# Nanobody design review: a YokE-like PH domain from Nocardia

The target was a YokE-like PH domain-containing protein from Nocardia, possibly a single domain of a longer chain. Its site lay mostly on β-strands, with adjoining loops, and mixed hydrophobic side chains with polar and charged ones.

Target sequence: MDEFRRFADLTKSGGPYAGTAPSDVVYALAALAGGNDIEASHVWYTSEGRETTWVGLWLVPAGLIYVTAAYNEPNWTGTRESNAGRRRPSIFLSWYRRTADIKAIGINSIDGGSDPAGKQLVLHGEAVLELEGKPRQLTVKFGDAGSGASELLTKLRDRL

Starting nanobody (VHH, 124 residues): EVQLVESGGGLVQPGGSLRLSCAASGFRLSVSLMSWVRQAPGKGLEWIGRILPGDPLDYNPSLESLVTISRDNSKNTLYLQMNSLRAEDTATYYCARAERSSNSDDYFKYMDVWGQGTTVTVSS

Co-folded model of the target and the binder:
């Protein structure tokens, strides 16, 4: 009953665009999570011209979930879907990959500094995950304000 | 206008390396479903690999040790790095955009935009 809302809340965009994902993303996340708790989320969407693309990464205890959905509708969010009805995505791809299948996390680019107190490093850059199987590789940009990428990468690294 | 232009092909000796480029205009590569495809003379199309929205990469298992796909979002350009080239890698290489995803391994089903191709010849 409230299960849809629980997963929809886990699709909240971390970027400058507010919103939660359309139902295709919510359902895929629920199906791939398989009763596991979601421990980290990195979700965003873009709206360019007449298209909207959602991308999400979620960490569960033993795996990484990817979902993408693209729509031929501008600013297509869960809220718009609730008001206007469901639309079939033009691109819809998803997978679950075990963390055991991740062979390496590398840094593709890095920049950094210290916080104002000089006690902690503040880092941003691109991480590259090397996996066995499909996909073979994934690049994750981290450090942007509001992004869940840094927390996801930290928790993922701790499980390798 | 949506357009893809490949470049970087040419004559290379066996064991050599090449990097092919695919410059996109009229749409943003960073969130597109893009593939590299090749066609050897007198043969059918062979899917090499693809990049998914948000940068996951899939490769044809038979080619994955020989190729690397990458993307430079600032230049809206897709790349194919090829190493240890052999005569059997002689082909016209294309980049293509899919307008829709497929639920099957039929990677060609919904490709709506193709480049004109760049020819790689591996010959001593």
């Amino acid at each position: 009953m409230d299960e849809f809302r629980r997963f929809a809340d886990l699709t909240k965009s971390g970027g400058p665009y507010a919103g939660t994902a359309p139902s295709d993303v919510v359902y895929a996340l629920a199906a791939l999570a398989g009763g596991n708790d979601i421990e980290a989320s990195h979700v965003w969407y873009t709206s360019e011209g007449r298209e909207t693309t959602w991308v999400g990464l979620w960490l569960v205890p033993a795996g990484l979930i990817y979902v993408t959905a693209a729509y031929n509708e501008p600013n297509w969010t869960g809220t718009r879907e609730s008001n206007a009805g469901r639309r079939r995505p033009s691109i819809f791809l998803s997978w679950y990959r075990r963390t055991a299948d991740i062979k390496a996390i590398g840094i593709n680019s890095i920049d950094g500094g210290s916080d104002p107190a000089g006690k902690q490093l503040v880092l941003h850059g691109e991480a590259v995950l090397e996996l066995e199987g499909k996909p073979r590789q994934l690049t994750v940009k981290f450090g942007d304000a509001g992004s869940g990428a840094s927390e996801l990468l930290t928790k993922l690294r701790d499980r390798l | 206008e949506v357009q893809l232009v490949e470049s970087g092909g040419g004559l290379v000796q066996p064991g050599g390396s090449l990097r092919l480029s695919c410059a996109a205009s009229g749409f943003r590569l960073s969130v597109s479903l893009m593939s590299w495809v090749r066609q050897a003379p007198g043969k059918g199309l062979e899917w090499i690999g693809r990049i998914l929205p948000g940068d996951p990469l899939d490769y044809n298992p038979s080619l994955e040790s020989l190729v690397t796909i990458s993307r430079d979002n600032s230049k809206n350009t897709l790349y194919l790095q090829m190493n240890s080239l052999r005569a059997e890698d002689t082909a016209t290489y294309y980049c293509a955009r899919a307008e829709r995803s497929s639920n099957s391994d039929d990677y060609f089903k919904y490709m709506d935009v193709w480049g004109q191709g760049t020819t790689v010849t591996v010959s001593s």

All structures and binding outcomes here were computed by a prediction model, and none was measured. Numbering runs sequentially along each chain and follows no antibody scheme.

In the starting model, the binder's CDR1 formed a salt bridge from R28 to target E48. CDR2 lay across target Y66 and the stretch from K134 to T139, while CDR3 ran along the target strand from S90 to L93. Each mutant was made from and compared with the baseline, meaning the best design at that point.

## CDR2 and CDR3 around target L93

The R50N mutant, in CDR2, was predicted to perform far worse against the target than the baseline. Binder R50 had only grazed target L93, yet with asparagine the model could not place the nanobody reliably. So slight a contact did not explain the loss, though the long arginine may have supported the binder's own loops. R50 was retained.

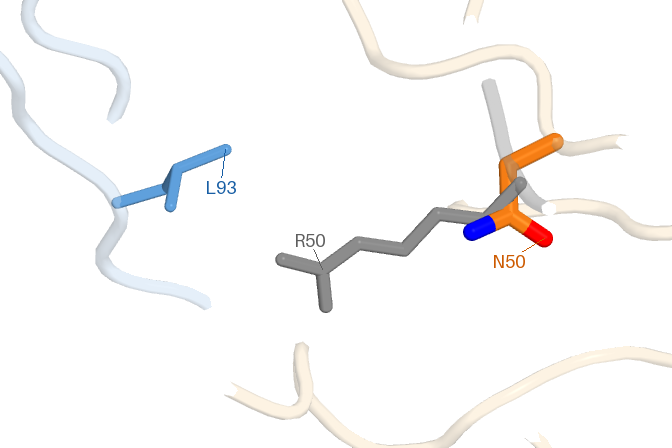
R50N beside target L93, with the old side chain in gray, the new one in orange and the target's residues in blue. Each close-up shows one of several predicted models, with close polar atoms joined by dashes; the description keeps to bonds found in a majority of the models.

Once S102Y was in CDR3, predicted affinity was higher. The serine had just brushed target L93, whereas tyrosine lay against target S90 and F92 and hydrogen-bonded to R88 and the backbone of P89. Next door, binder S101 now bonded to target F92 backbone to backbone, replacing its earlier bond there, but lost contact with I91.

Binder P53 also gained contact with target T53, and binder N103 met target L93 as binder L33 left it. The larger side chain may have seated CDR3 better along the strand. S102Y was carried forward.

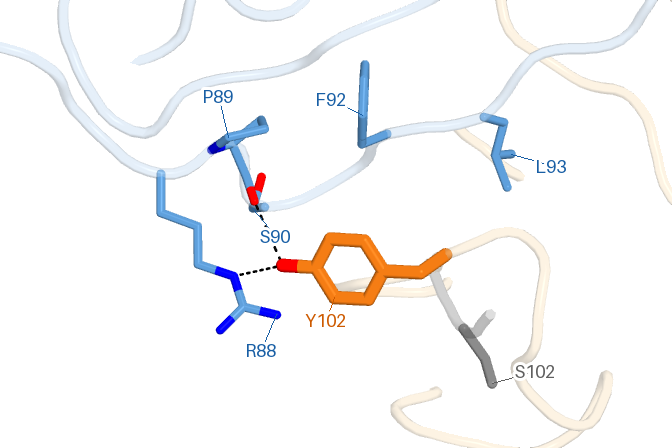
S102Y with target R88, P89, S90, F92 and L93.

## CDR2 near target Y66 and T139

With P56Y in CDR2, modelled engagement with the target faded sharply. The proline had nestled against target Y66, P135 and L138, and the tyrosine mutant had no dependable bound structure. Proline is compact and restricts the backbone, so both crowding and a change in loop shape were plausible causes. The mutation was dropped.

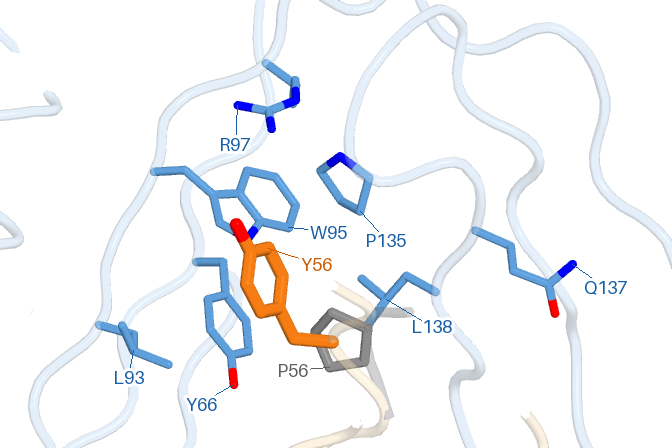
P56Y among target residues including Y66, W95, P135 and L138.

With D55T present in CDR2, the binder's predicted hold loosened. The aspartate had made only glancing contact with target Q137, L138 and T139, while threonine hydrogen-bonded to both the side chain and the backbone of T139. Those added bonds did not account for a worse result, and D55 stayed.

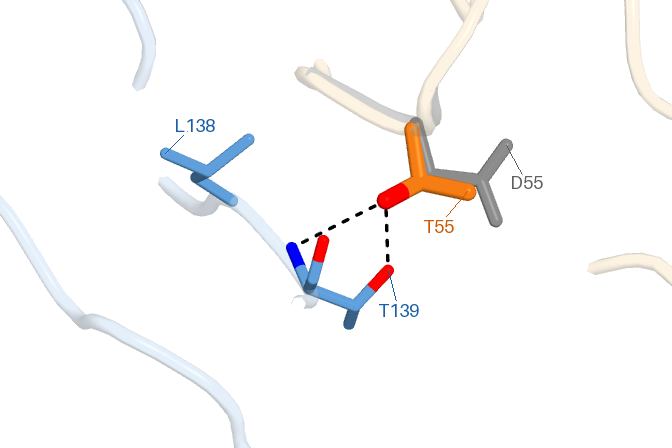
D55T beside target L138 and T139.

## The target strands at S90 and T139

Changing CDR3 by Y102T had essentially no net effect on predicted binding. Threonine gave up the tyrosine's hydrogen bonds to target R88 and P89 and only skimmed F92 and L93. Contact with target L93 passed from binder S101 to binder L33. The tie suggested that the ring's contacts were not indispensable, but the baseline kept Y102.

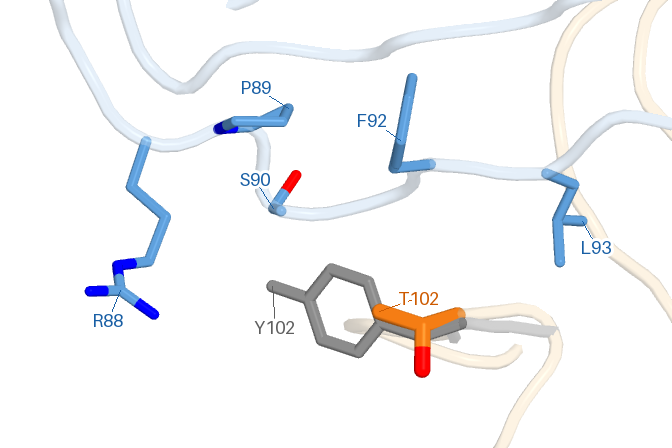
Y102T with target R88, P89, S90, F92 and L93.

For D55M in CDR2, the prediction was weaker binding than the baseline. Methionine rested on target T139, which aspartate had scarcely reached, but binder P53 lost target T53 and binder S101 lost target L93. Accommodating the longer side chain may have shifted both loops. The mutation was not kept.

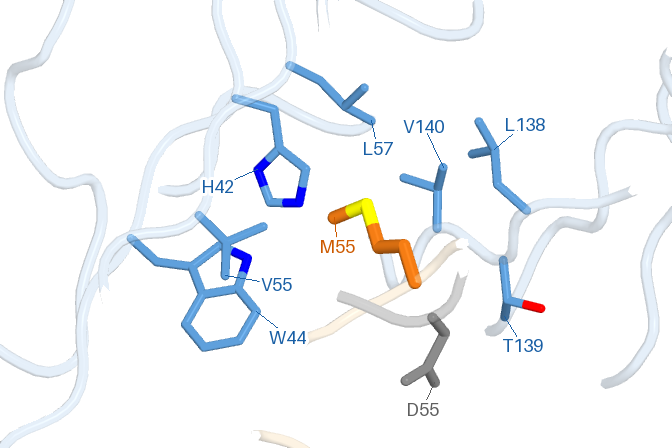
D55M among target residues including W44, L138, T139 and V140.

The R100N mutant, in CDR3, performed far worse than the baseline in the prediction. The arginine had leaned on target S90, and with asparagine no trustworthy complex emerged. Arginine offers a long aliphatic stem as well as a charge, and a short polar amide may have been a poor substitute beside the paired backbones. R100 remained.

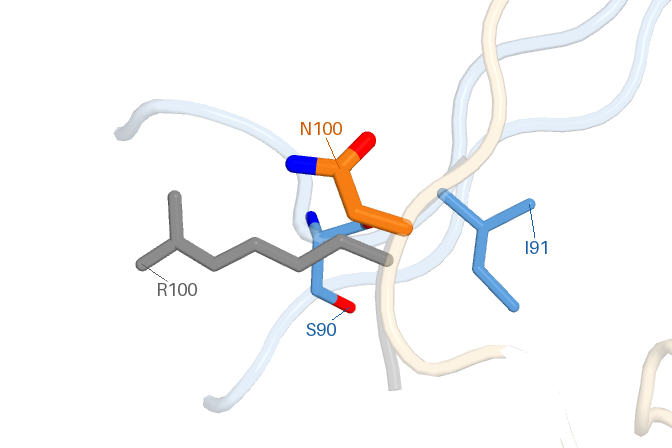
R100N beside target S90 and I91.

Once Y102Q was in CDR3, expected affinity was much lower. The model found no convincing arrangement to replace the one in which tyrosine had covered target S90 and F92 and bonded to R88 and P89. Loss of the ring alone could not be the reason, since threonine had been tolerated. Tyrosine was retained.

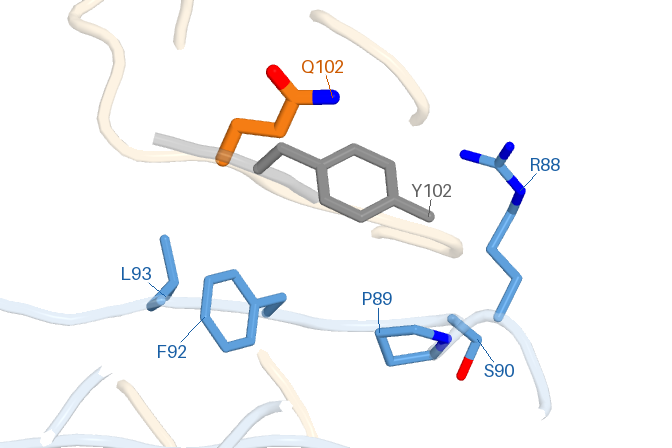
Y102Q with target R88, P89, S90, F92 and L93.

The Y102F mutant's predicted engagement also fell away steeply. Phenylalanine preserved the ring that had met target S90 and F92 and removed only the hydroxyl, yet the binder's placement became uncertain. Serine, threonine and tyrosine had all supported a complex, which hinted that a hydroxyl mattered here. That remained an inference, because only tyrosine had shown hydrogen bonds to the target. The baseline stood.

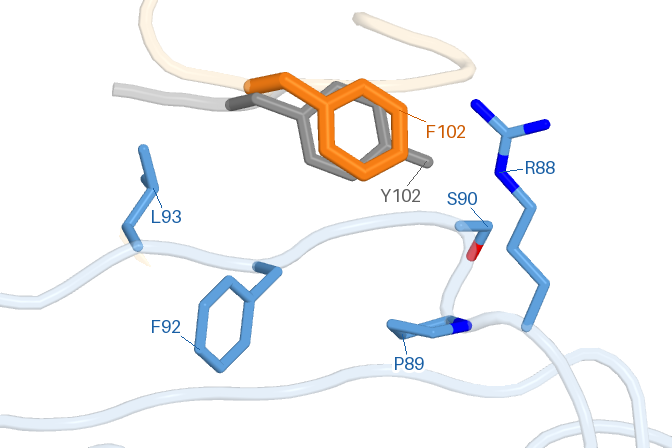
Y102F with target R88, P89, S90, F92 and L93.

## Backbone pairing in CDR2 and CDR3

With L57E present in CDR2, the binder's computed hold stayed about the same. Like leucine, glutamate made main-chain hydrogen bonds with the backbone of target R136 and Q137 and lay against Q137. The position seemed to work mainly through its backbone, which would explain its tolerance of a charge. Binder L57 was left in place.

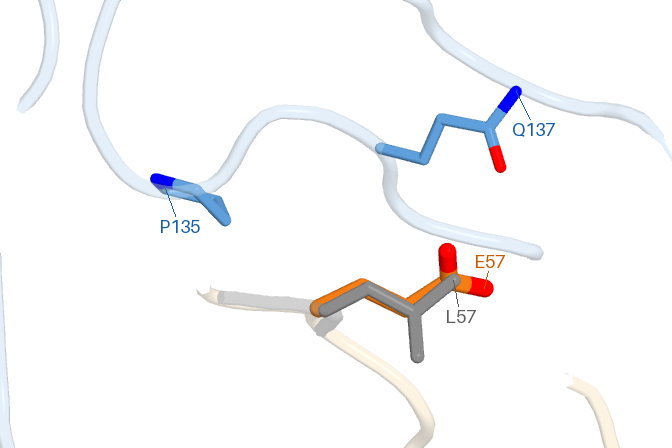
Binder L57E beside target P135 and Q137.

Changing CDR3 by S101A enhanced predicted binding. Alanine kept the serine's backbone pairing with target S90 and F92 and its contact with L93, and added packing against I91. A methyl group probably suited these aliphatic neighbours better than a hydroxyl, which is costly to bury without a partner. The gain came even though binder Y107 lost its hydrogen bond to target K134. S101A joined S102Y in the baseline.

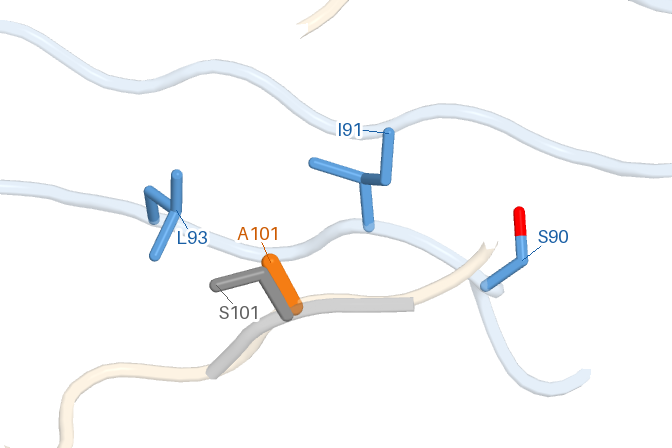
S101A with target S90, I91 and L93.

## The CDR2 prolines at target Y66

For P56F, the prediction was weakened binding relative to the baseline. Proline had fitted against target Y66, W95, P135 and L138. Phenylalanine lost W95, kept the others and reached target L57. Together with P56Y, this suggested that an aromatic ring could not replace proline's compact shape or its restraint on the loop. P56 was kept.

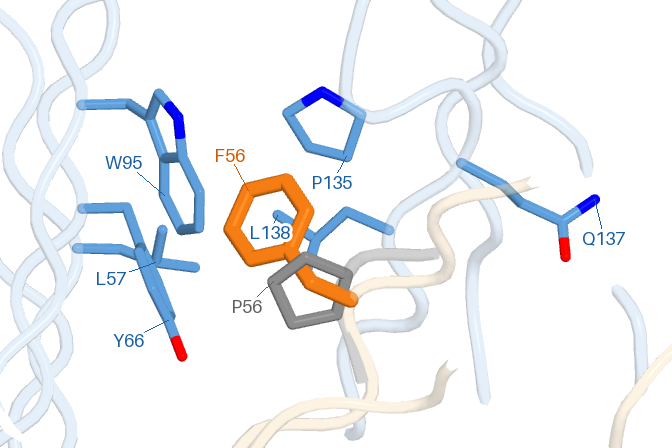
P56F with target L57, Y66, W95, P135, Q137 and L138.

The P53F mutant was predicted to perform far worse than the baseline. Binder P53 had sat against target T53 and T68 while its backbone hydrogen-bonded to Y66. With phenylalanine the model could not settle on a binding position, perhaps because the bulky ring disturbed this turn of CDR2. The mutation was discarded.

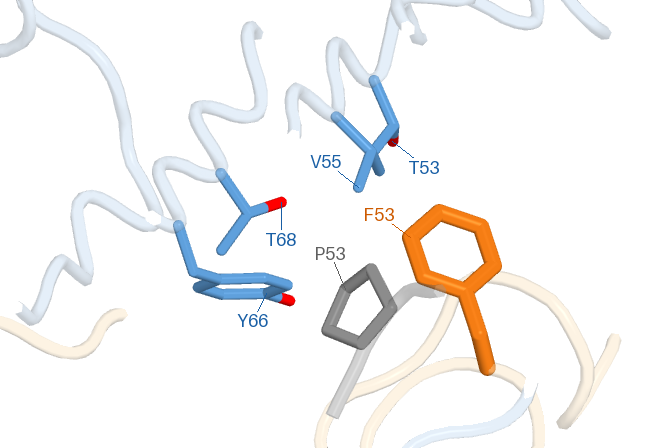
Binder P53F with target T53, V55, Y66 and T68.

## CDR2 and CDR3 across the target's strands

Once D55G was in CDR2, predicted affinity was roughly unchanged. Glycine, like aspartate, stayed at the fringe of target Q137, L138 and T139. Binder Y107 recovered its bond to target K134, while binder P53 lost contact with target T53. The acidic side chain appeared to contribute little, but removing it brought no clear gain, so D55 remained.

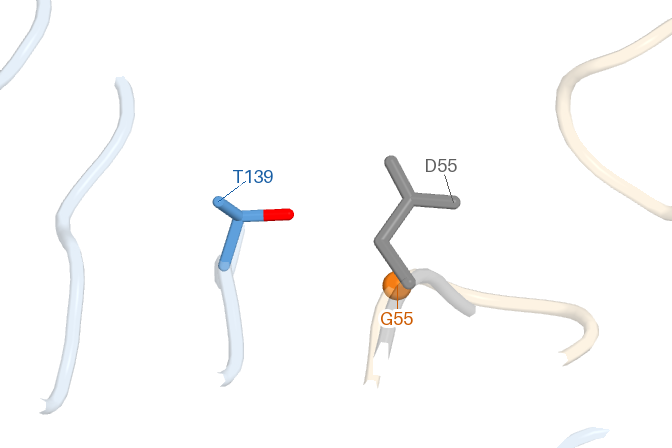
D55G beside target T139.

With R100V in CDR3, modelled engagement faded. Valine met target S90 as arginine had, and binder Y107 regained its bond to target K134, so the contacts left the decline unexplained. As both valine and asparagine had fallen short, arginine's length or charge may have mattered. R100 was retained.

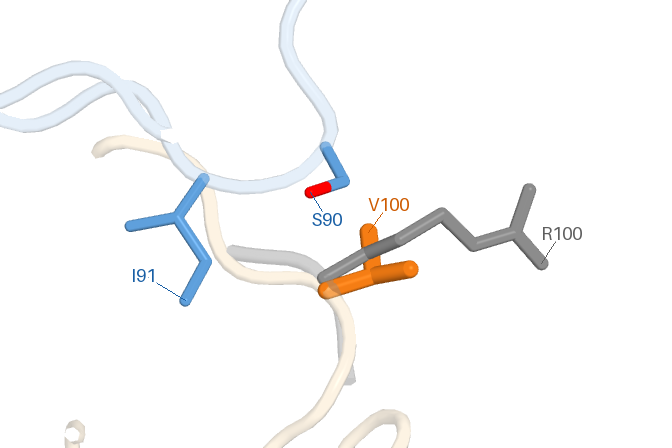
R100V beside target S90 and I91.

With P53S present in CDR2, the predicted hold loosened greatly. No credible complex remained to show the proline's contacts with target T53, Y66 and T68. A small polar residue had now failed along with a large aromatic one, which pointed to proline's ring and backbone geometry more than to size alone. P53 stayed.

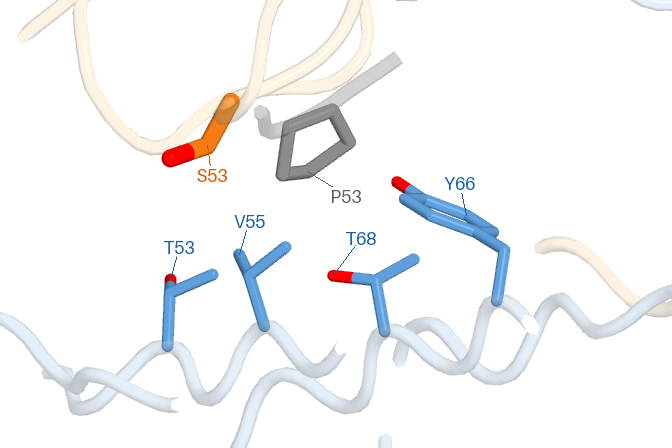
Binder P53S with target T53, V55, Y66 and T68.

## CDR2 along target R136 to T139

Changing the binder by D55Q impaired predicted binding. Glutamine lay against target T139 and hydrogen-bonded to it, where aspartate had hardly made contact. Threonine, methionine and glutamine had each engaged T139 more closely and each fared worse, while glycine had been neutral. Pressing a side chain against this strand may have cost more than it returned. The mutation was not kept.

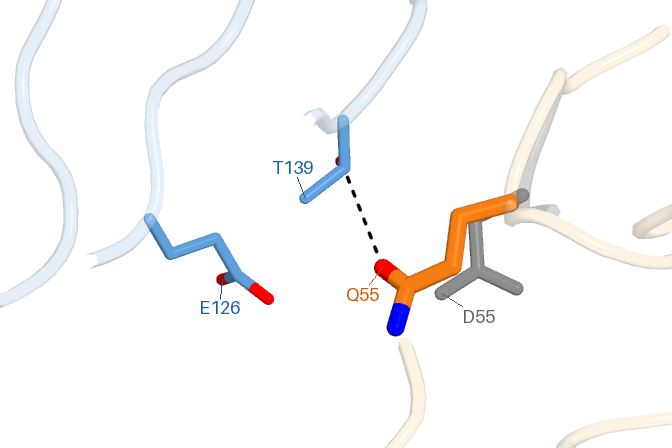
D55Q with target E126 and T139.

For Y59L, the prediction was improved binding relative to the baseline. Leucine rested on target R136, as tyrosine had, and the differences appeared elsewhere. Binder D55 gained backbone pairing with target T139, binder Y102 bonded to the backbone of target S90, and binder Y107 again bonded to target K134. The smaller side chain may have let both loops settle more favorably. Y59L was carried forward.

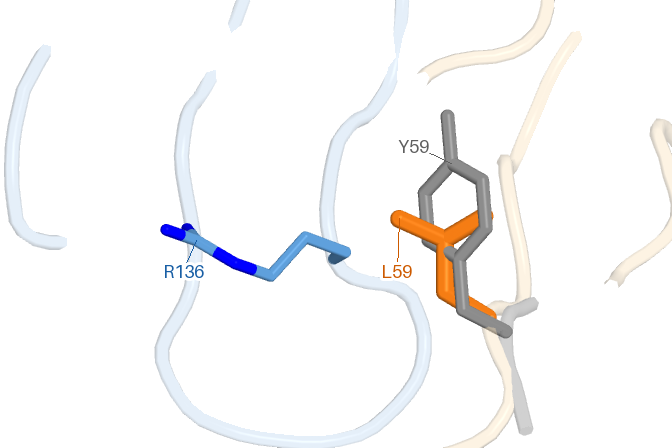
Y59L beside target R136.

## The whole interface

The best design combined Y59L, S101A and S102Y. It was predicted to bind far better than the starting nanobody, and its interface was modelled with confidence.

Final sequence: EVQLVESGGGLVQPGGSLRLSCAASGFRLSVSLMSWVRQAPGKGLEWIGRILPGDPLDLNPSLESLVTISRDNSKNTLYLQMNSLRAEDTATYYCARAERAYNSDDYFKYMDVWGQGTTVTVSS

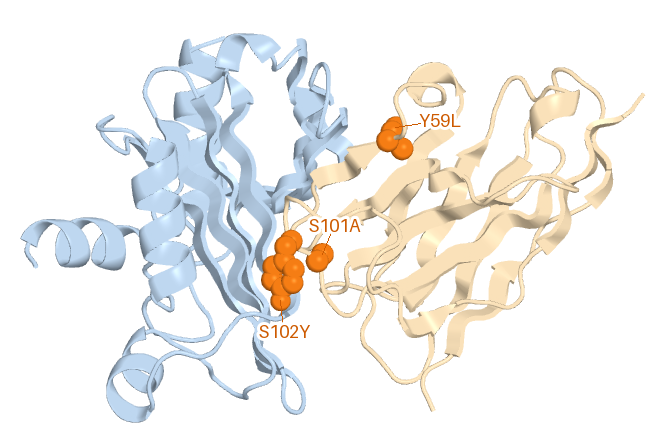
The final complex, with the target in pale blue, the binder in pale orange and the side chains changed by Y59L, S101A and S102Y as orange spheres.

The predictions favored a binder that paired its backbone with the target's strands: A101 with target S90 and F92, L57 with target R136 and Q137, and D55 with target T139. CDR1 added the salt bridge from R28 to target E48 and hydrophobic contacts from V31 and L33, though these positions were never varied.

In CDR3, the predictions favored arginine at 100, a small nonpolar residue at 101 against target I91 and L93, and tyrosine at 102, where threonine did about as well. In CDR2, they favored arginine at 50, prolines at 53 and 56 around target Y66, and leucine over tyrosine at 59. Binder position 57 accepted leucine or glutamate, and position 55 did best with aspartate or glycine.

The predictions argued against replacing either proline, shortening R50 or R100, placing glutamine or phenylalanine at 102, and seeking extra side-chain contact with target T139 from position 55.